# Mutating a nanobody against a Kineosporia STAS domain-containing protein

Target, a STAS domain-containing protein from Kineosporia: MSRDHQTSEPENDAPGDVVVLAQDDHTLVILHGEIDVRVSDELEYAGRFSIDAGRRTVMDVRHVTMMDSVGVSFVVRLAAGLRSTGAELLLQGPSRRVAELITLVGAGDLARWLPEEAQVADVSAGQS

Starting nanobody (both chains are numbered sequentially): QVQLVESGGGLVQAGGSLTLSCVASGRTSIIKAMGWFRQAPGKEREFVAAIIRIFGITNYADSVKGRFTISRDDAKNTVYLQMNSLKPEETAVYYCAAQKRATNVTSEGEYDYWGQGTQVTVSS

The two are predicted to dock like this:
Amino acid sequence: MSRDHQTSEPENDAPGDVVVLAQDDHTLVILHGEIDVRVSDELEYAGRFSIDAGRRTVMDVRHVTMMDSVGVSFVVRLAAGLRSTGAELLLQGPSRRVAELITLVGAGDLARWLPEEAQVADVSAGQS
Amino acid sequence: QVQLVESGGGLVQAGGSLTLSCVASGRTSIIKAMGWFRQAPGKEREFVAAIIRIFGITNYADSVKGRFTISRDDAKNTVYLQMNSLKPEETAVYYCAAQKRATNVTSEGEYDYWGQGTQVTVSS
């Protein structure tokens, strides 16, 4: 599709994206777009993968355009699950609205915040 | 309703290079990641490389890092695998695959659509 438009065949409007990657020393979870019930299976997989890996998880939320209670619940459960294994959740680049939602539900103490441009190595080693 | 067609396979000398192409057609807007897998005779199919639509994020099997490059041309709905410094043990049928999710790009079970495969033979 080279133009926006129009004559698309039966398409779907894209739900958000959930990407899980194993990195050398952490699990990377990338959330993109609208994070709601349409990606709940993907969120569950990402949570299981991350907790089973037993390493710190970086969740990149820089490109989240909307997060509802499904998304917030996922963040809370993942943070708690990682903490129970001795790992931590690092949240990279949440918008002010996303950060406020996570803080309001009490998850701010379960996760550590990274600015939009931070590198995992720059912050993870200095705080434990 | 997605079709994947590989091309570019063939015979190449060890140490040589080859570029595979995979053209996607049909409802390509639902594709969130594309990858390459390979299967040597008598072996299980294994992950080679993947590219995720968002940001063009790439992932490679350790055995090919630094020698293989996956890339995407969105205008052509085509994914390429540039293979350099080929080894005889990389003789295999190479398959293009696509998934509607991008949650685990190394697991063949997560891929919804598969091409027919293209043979790559690396002679010693």
């Amino acid at each position: 599709m080279s133009r926006d438009h129009q004559t698309s065949e039966p398409e779907n409007d894209a739900p958000g994206d959930v990407v899980v990657l194993a990195q050398d020393d952490h699990t990377l979870v990338i959330l993109h777009g609208e994070i709601d019930v349409r990606v709940s299976d993907e969120l569950e997989y990402a949570g299981r993968f991350s907790i089973d890996a037993g390493r710190r998880t970086v969740m990149d939320v820089r490109h989240v355009t909307m997060m509802d209670s499904v998304g917030v619940s996922f963040v809370v459960r993942l943070a708690a699950g990682l903490r129970s294994t001795g790992a931590e959740l690092l949240l990279q680049g949440p918008s002010r609205r996303v950060a406020e939602l996570i803080t309001l539900v009490g998850a701010g103490d379960l996760a550590r915040w990274l600015p939009e441009e931070a590198q995992v190595a720059d912050v993870s080693a200095g705080q434990s | 309703q997605v079709q994947l067609v590989e091309s570019g396979g063939g015979l190449v000398q060890a140490g040589g290079s080859l570029t595979l192409s995979c053209v996607a057609s049909g409802r390509t807007s639902i594709i969130k990641a594309m990858g390459w897998f390979r299967q040597a005779p008598g072996k299980e199919r294994e992950f080679v490389a993947a590219i995720i639509r968002i940001f063009g994020i790439t992932n490679y099997a350790d055995s090919v890092k630094g020698r293989f490059t996956i890339s995407r041309d969105d205008a052509k709905n085509t994914v390429y695998l540039q293979m350099n410094s080929l080894k005889p043990e990389e003789t295999a049928v190479y398959y293009c695959a696509a998934q509607k999710r991008a949650t685990n790009v190394t697991s063949e079970g997560e891929y919804d659509y598969w091409g027919q495969g293209t043979q790559v033979t690396v002679s010693s």

Every structure and binding outcome here is computed, not measured.

## T58Y and T103S

Binder T58, in CDR2, has no lasting contact with the target, while T103, in CDR3, rests against target V18 and E42. The double mutant is predicted to bind worse than the starting design, which remains the incumbent. It cannot be placed reliably on the target, and the two mutations' effects cannot be separated here.

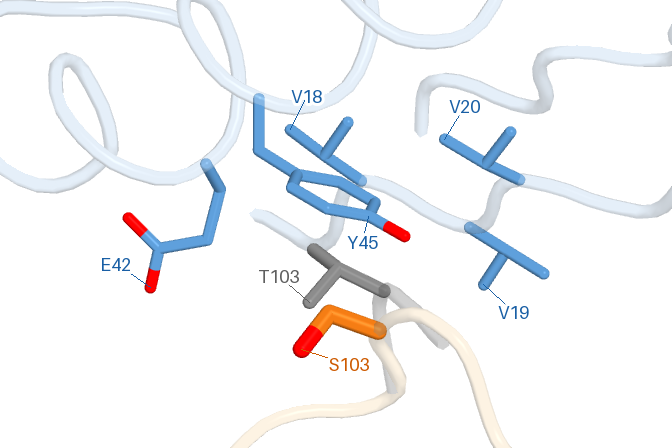
T103S overlaid on the earlier pose near target V18, V20, E42 and Y45, with the old side chain gray, the new one orange and target residues blue. Only one of the repeated predictions is pictured each time, with dashes for its possible hydrogen bonds; a bond that most other predictions lack is treated as absent in the text.

## I54L

In CDR2, binder I54 touches target D17, V19 and H32. Predicted binding is essentially unchanged with leucine, so the incumbent stays. The binder moves and loses some contacts, including R101's salt bridge to target E42, but leucine keeps isoleucine's partners, probably because it is similarly sized and hydrophobic.

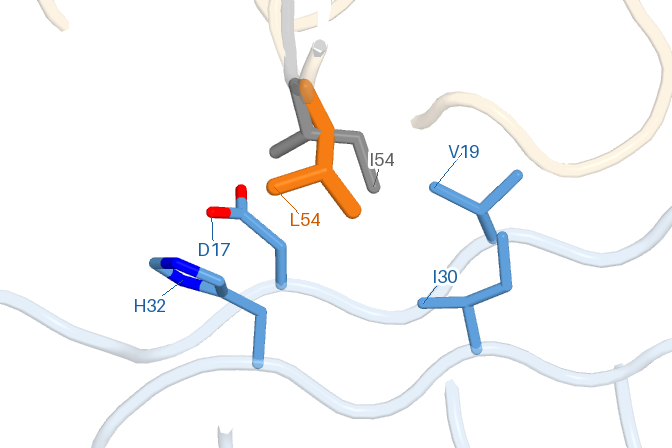
I54L near target D17, V19, I30 and H32, with the old binder overlaid on the new pose.

## T58Y

Binder T58, which lacks a stable target partner, now becomes tyrosine alone. The mutant comes out behind in the prediction and has no dependable binding geometry. The contacts do not explain why, but the earlier double mutant's decline need not have involved T103S.

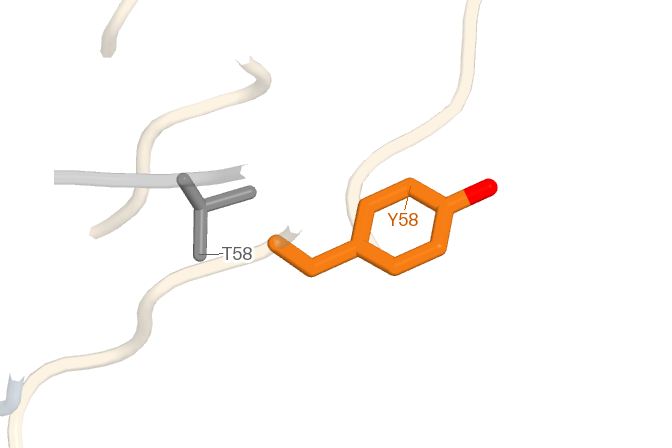
T58Y, with no target residue near enough to draw.

## T58Y and V105S

T58Y is paired with a change at binder V105, a CDR3 residue that grazes target L21. Predicted affinity increases greatly, and this mutant becomes the incumbent.

Y58 only brushes target S128, and S105 has no persistent partner. Instead, the binder resettles: F55 gains target I30, I57 gains L21 and R101 gains Y45, while K32 leaves target G16 and D17, and I52 leaves V19. Since T58Y alone is unfavorable, V105S makes the difference in this background, perhaps because a smaller, polar side chain lets CDR3 sit differently. Whether it needs Y58 is untested.

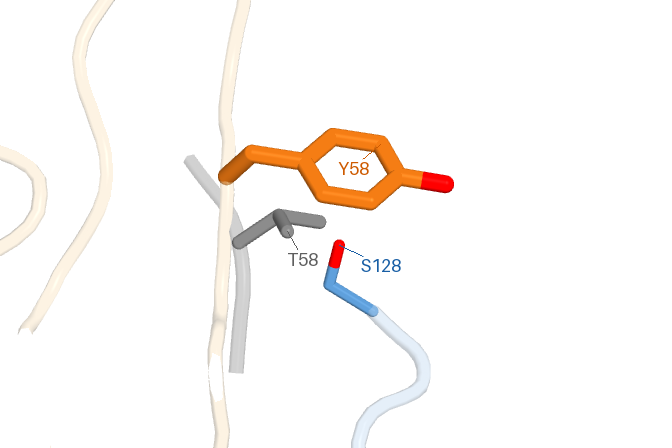
T58Y beside target S128.

## R101Y

In the incumbent, binder R101 of CDR3 lies against the target's helical Y45. The tyrosine mutant is predicted to bind better and takes over, carrying T58Y and V105S with it.

Y101 touches both E42 and Y45 of the target, and a largely nonpolar side chain may cover this helix surface better than arginine. Binder T103 also gains side-chain contact and a hydrogen bond with target V20, although N104 gives up its backbone bond to V20 and I57 loses target L21.

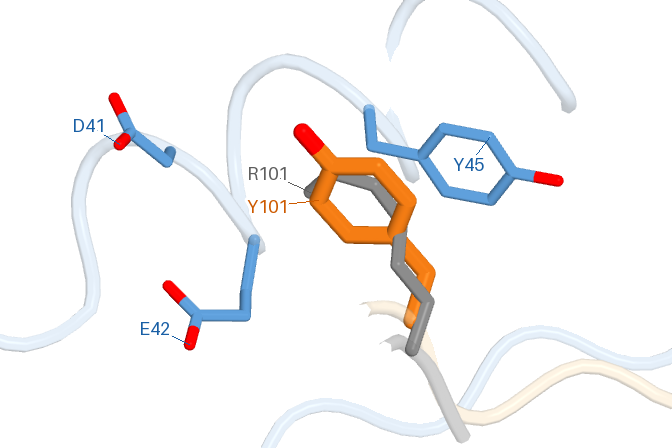
R101Y beside target D41, E42 and Y45.

## N104Y

Binder N104, in CDR3, touches target L21 and hydrogen-bonds to the backbone of target A22. Tyrosine here is far inferior by the score. It keeps L21, and binder I57 reaches target V123, but the A22 bond disappears. Asparagine's short amide probably suits this strand better than a bulky ring.

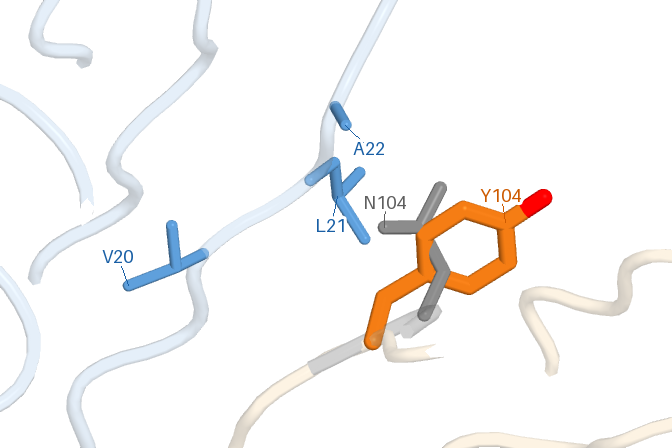
N104Y beside target V20, L21 and A22.

## N104E

Glutamate next replaces the binder asparagine that contacts target L21 and A22. Predicted binding is sharply reduced. L21 contact survives without the A22 bond, while binder T103 loosens from target V20 and binder E110 from target Y45. Polarity alone seems insufficient: glutamate is longer and, when charged, cannot donate a hydrogen bond.

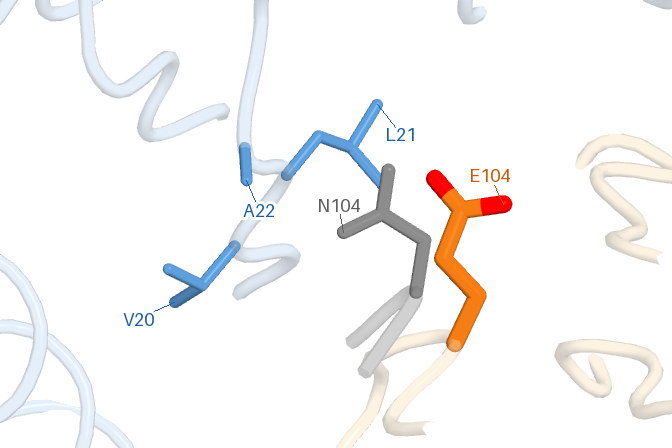
N104E beside target V20, L21 and A22.

## A102F and T103L

Binder A102 touches target V19 and pairs backbone to backbone with V20. Neighboring T103 hydrogen-bonds to V20's backbone and touches target V20 and Y45. The mutant is predicted to bind much worse, with no trustworthy placement. Phenylalanine may crowd the strand, and leucine lacks threonine's hydroxyl, but either or both could be responsible.

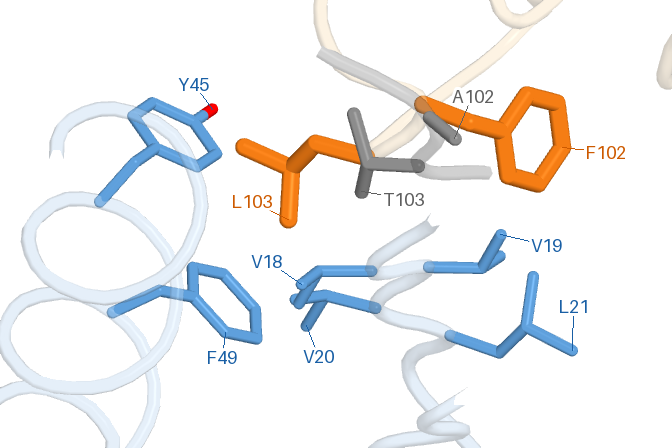
A102F and T103L near target V19, V20, Y45 and F49.

## F55V and N104Y

Binder F55, in CDR2, lies among target V19, I30, H32 and S124 and forms a backbone hydrogen bond with G126; N104 holds target L21 and A22. Predicted affinity decreases steeply, and the binder's position becomes uncertain. N104Y is already very costly alone, so little can be inferred about valine.

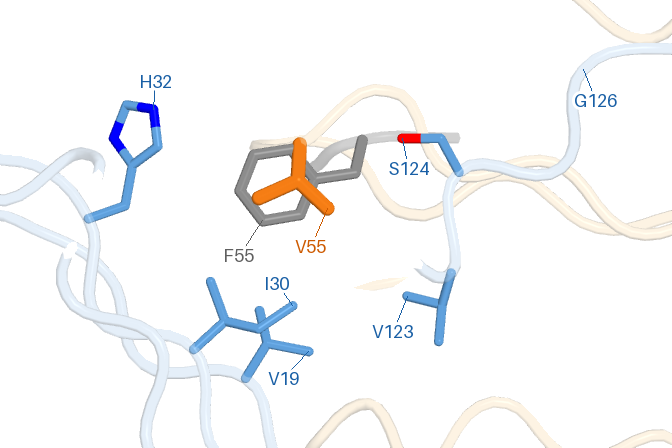
F55V near target V19, I30, H32, S124 and G126.

## Y101R and N104G

Binder Y101, against target E42 and Y45, reverts to arginine, while N104 loses the side chain facing target L21 and A22. This mutant comes out far behind in the prediction, without a credible pose. It undoes a favorable mutation and removes the amide at once, so both may contribute.

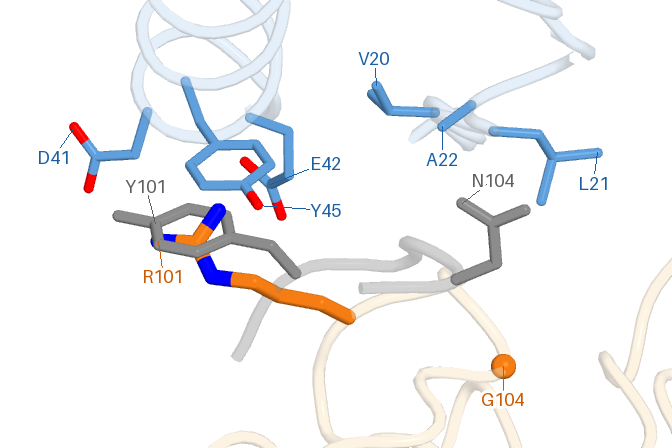
Y101R and N104G near target L21, A22, E42 and Y45.

## N104R

Arginine takes the place of binder N104 beside target L21 and A22. The mutant is predicted to bind far worse, and no reliable complex emerges. Arginine can donate hydrogen bonds, but is probably too long to reproduce asparagine's geometry.

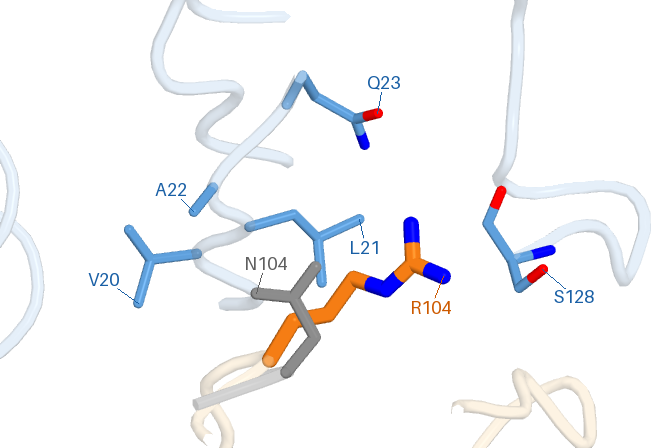
N104R overlaid on the earlier pose near target V20, L21, A22 and Q23.

## Y101M

Methionine replaces the binder tyrosine lying on target E42 and Y45. The two designs are about level by the score, and the incumbent is retained. M101 keeps both partners and adds target D41, while binder I57 regains target L21. An aromatic ring appears unnecessary here.

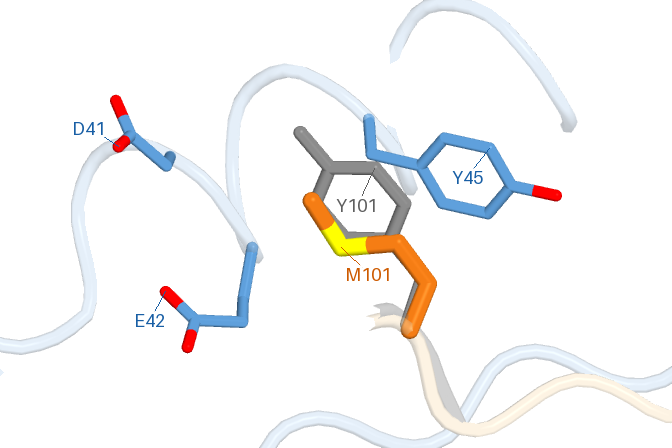
Y101M beside target D41, E42 and Y45.

## F55S and A102F

Binder F55 covers the target patch around V19, I30 and H32, and A102 pairs with target V20. Predicted binding is greatly reduced, leaving no well-defined pose. Losing a ring in CDR2 and gaining one against the strand are both plausible causes; neither is tested alone.

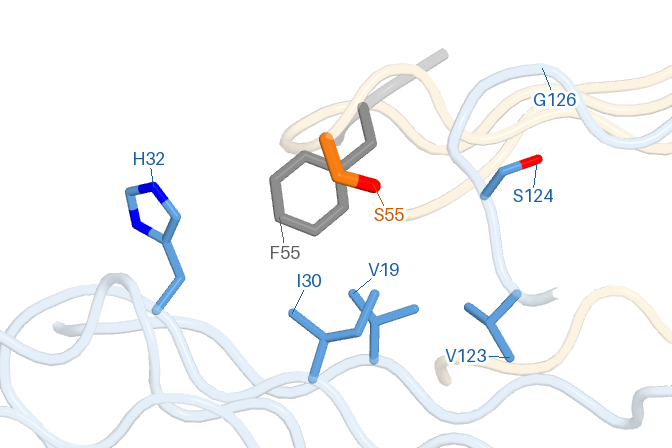
F55S near target V19, I30, H32, S124 and G126.

## Y101F

This mutation removes only the hydroxyl from binder Y101, which touches target E42 and Y45. Predicted affinity is about the same, so tyrosine stays. Like methionine, phenylalanine contacts target D41, E42 and Y45, and binder I57 meets target L21. Nonpolar bulk seems to matter more than the hydroxyl.

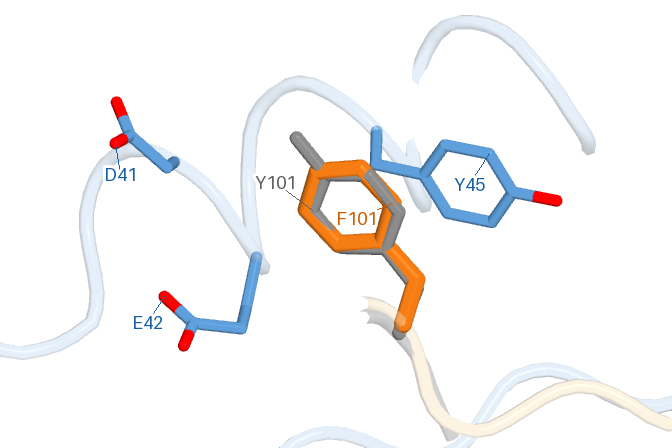
Y101F beside target D41, E42 and Y45.

## I54V and F55A

Both CDR2 side chains shrink: binder I54 touches target D17 and H32, and F55 spans target V19, I30, H32, S124 and G126. The mutant is inferior by the score. In a shifted pose, V54 keeps only D17 and A55 only S124, though binder I57 gains target V123. Together, the smaller residues probably leave the strands poorly covered.

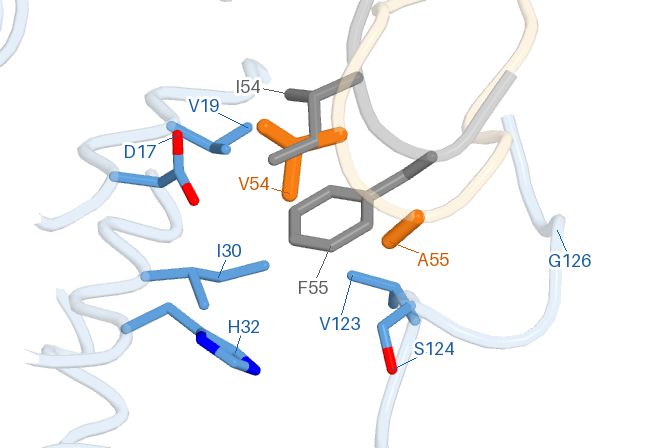
I54V and F55A near target D17, V19, I30, H32 and S124.

## F55I and Y101W

The binder's F55, on the target strands and G126, and Y101, on helical E42 and Y45, change together. Predicted affinity decreases markedly. W101 touches target D41, E42 and Y45, and binder I57 gains target V123, but I55 retains only target V19. Those losses point toward F55I, although tryptophan's bulk cannot be excluded.

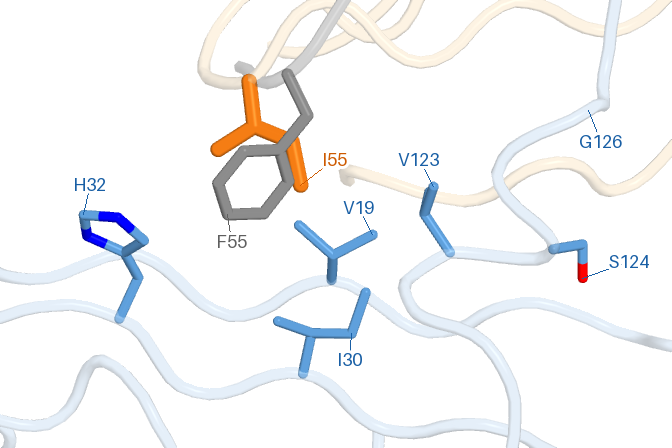
F55I near target V19, I30, H32, S124 and G126.

## T103F

Binder T103 touches target V20 and Y45 and hydrogen-bonds to V20's backbone. Phenylalanine comes out far behind in the prediction. It keeps both neighbors and reaches target F49, while binder N104 regains its backbone bond with V20. However, position 103's hydrogen bond is gone, and binder E110 loses contact with target Y45. The added hydrophobic surface apparently cannot replace a small hydroxyl-bearing residue.

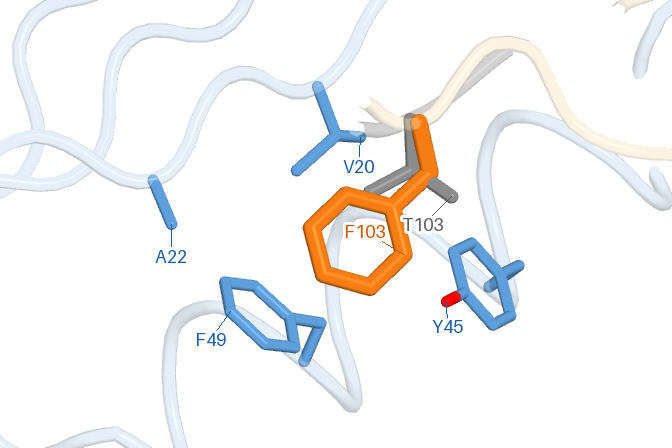
T103F beside target V20, A22, Y45 and F49.

## N104H

Histidine replaces binder N104 against target L21 and A22. Predicted binding is strongly reduced. L21 contact remains, and binder I57 and Y58 gain target V123 and Q127, respectively, but the A22 bond is again missing. The ring probably cannot present its nitrogen where the amide does.

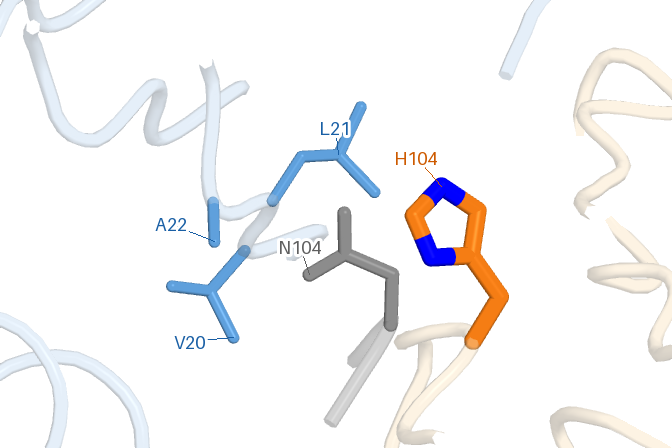
N104H beside target V20, L21 and A22.

## The resulting design

The best design carries T58Y, R101Y and V105S. It is predicted to bind far better than the starting nanobody, with a confidently modelled interface.

Final sequence: QVQLVESGGGLVQAGGSLTLSCVASGRTSIIKAMGWFRQAPGKEREFVAAIIRIFGIYNYADSVKGRFTISRDDAKNTVYLQMNSLKPEETAVYYCAAQKYATNSTSEGEYDYWGQGTQVTVSS

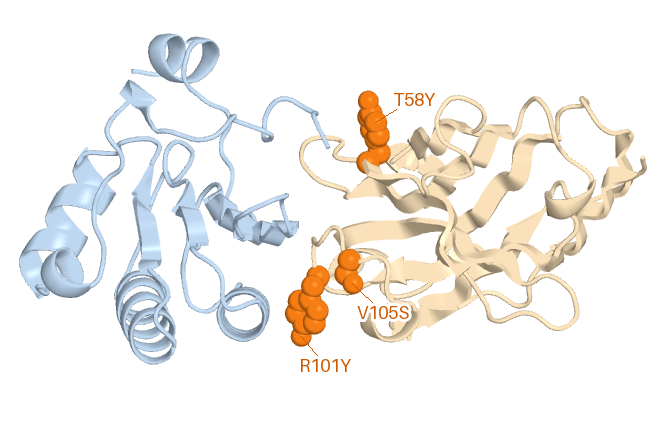
The final complex, with the target pale blue, the binder pale orange and side chains that differ from the start as orange spheres.

## What this target wants from a binder

The predictions favor a CDR3 that follows the target strand from V19 to A22. Binder A102 pairs with V20, T103 hydrogen-bonds to that same residue, and N104 bonds to A22. Keep asparagine at 104, where tyrosine, glutamate, arginine and histidine each carry a large predicted cost. Avoid phenylalanine at 103, and probably bulk at 102, though that is tested only in combinations.

Against the target's helical E42 and Y45, the predictions favor a sizable, uncharged residue at binder position 101, with tyrosine, phenylalanine and methionine about equal. Binder E110 adds a hydrogen bond to target Y45.

In CDR2, the models favor an aliphatic residue at 54 against target D17 and H32, and phenylalanine at 55 over target V19, I30 and H32, although every replacement of F55 comes with another mutation. Finally, keep binder Y58 and S105 together: they scarcely touch the target, yet bring a large predicted gain as a pair.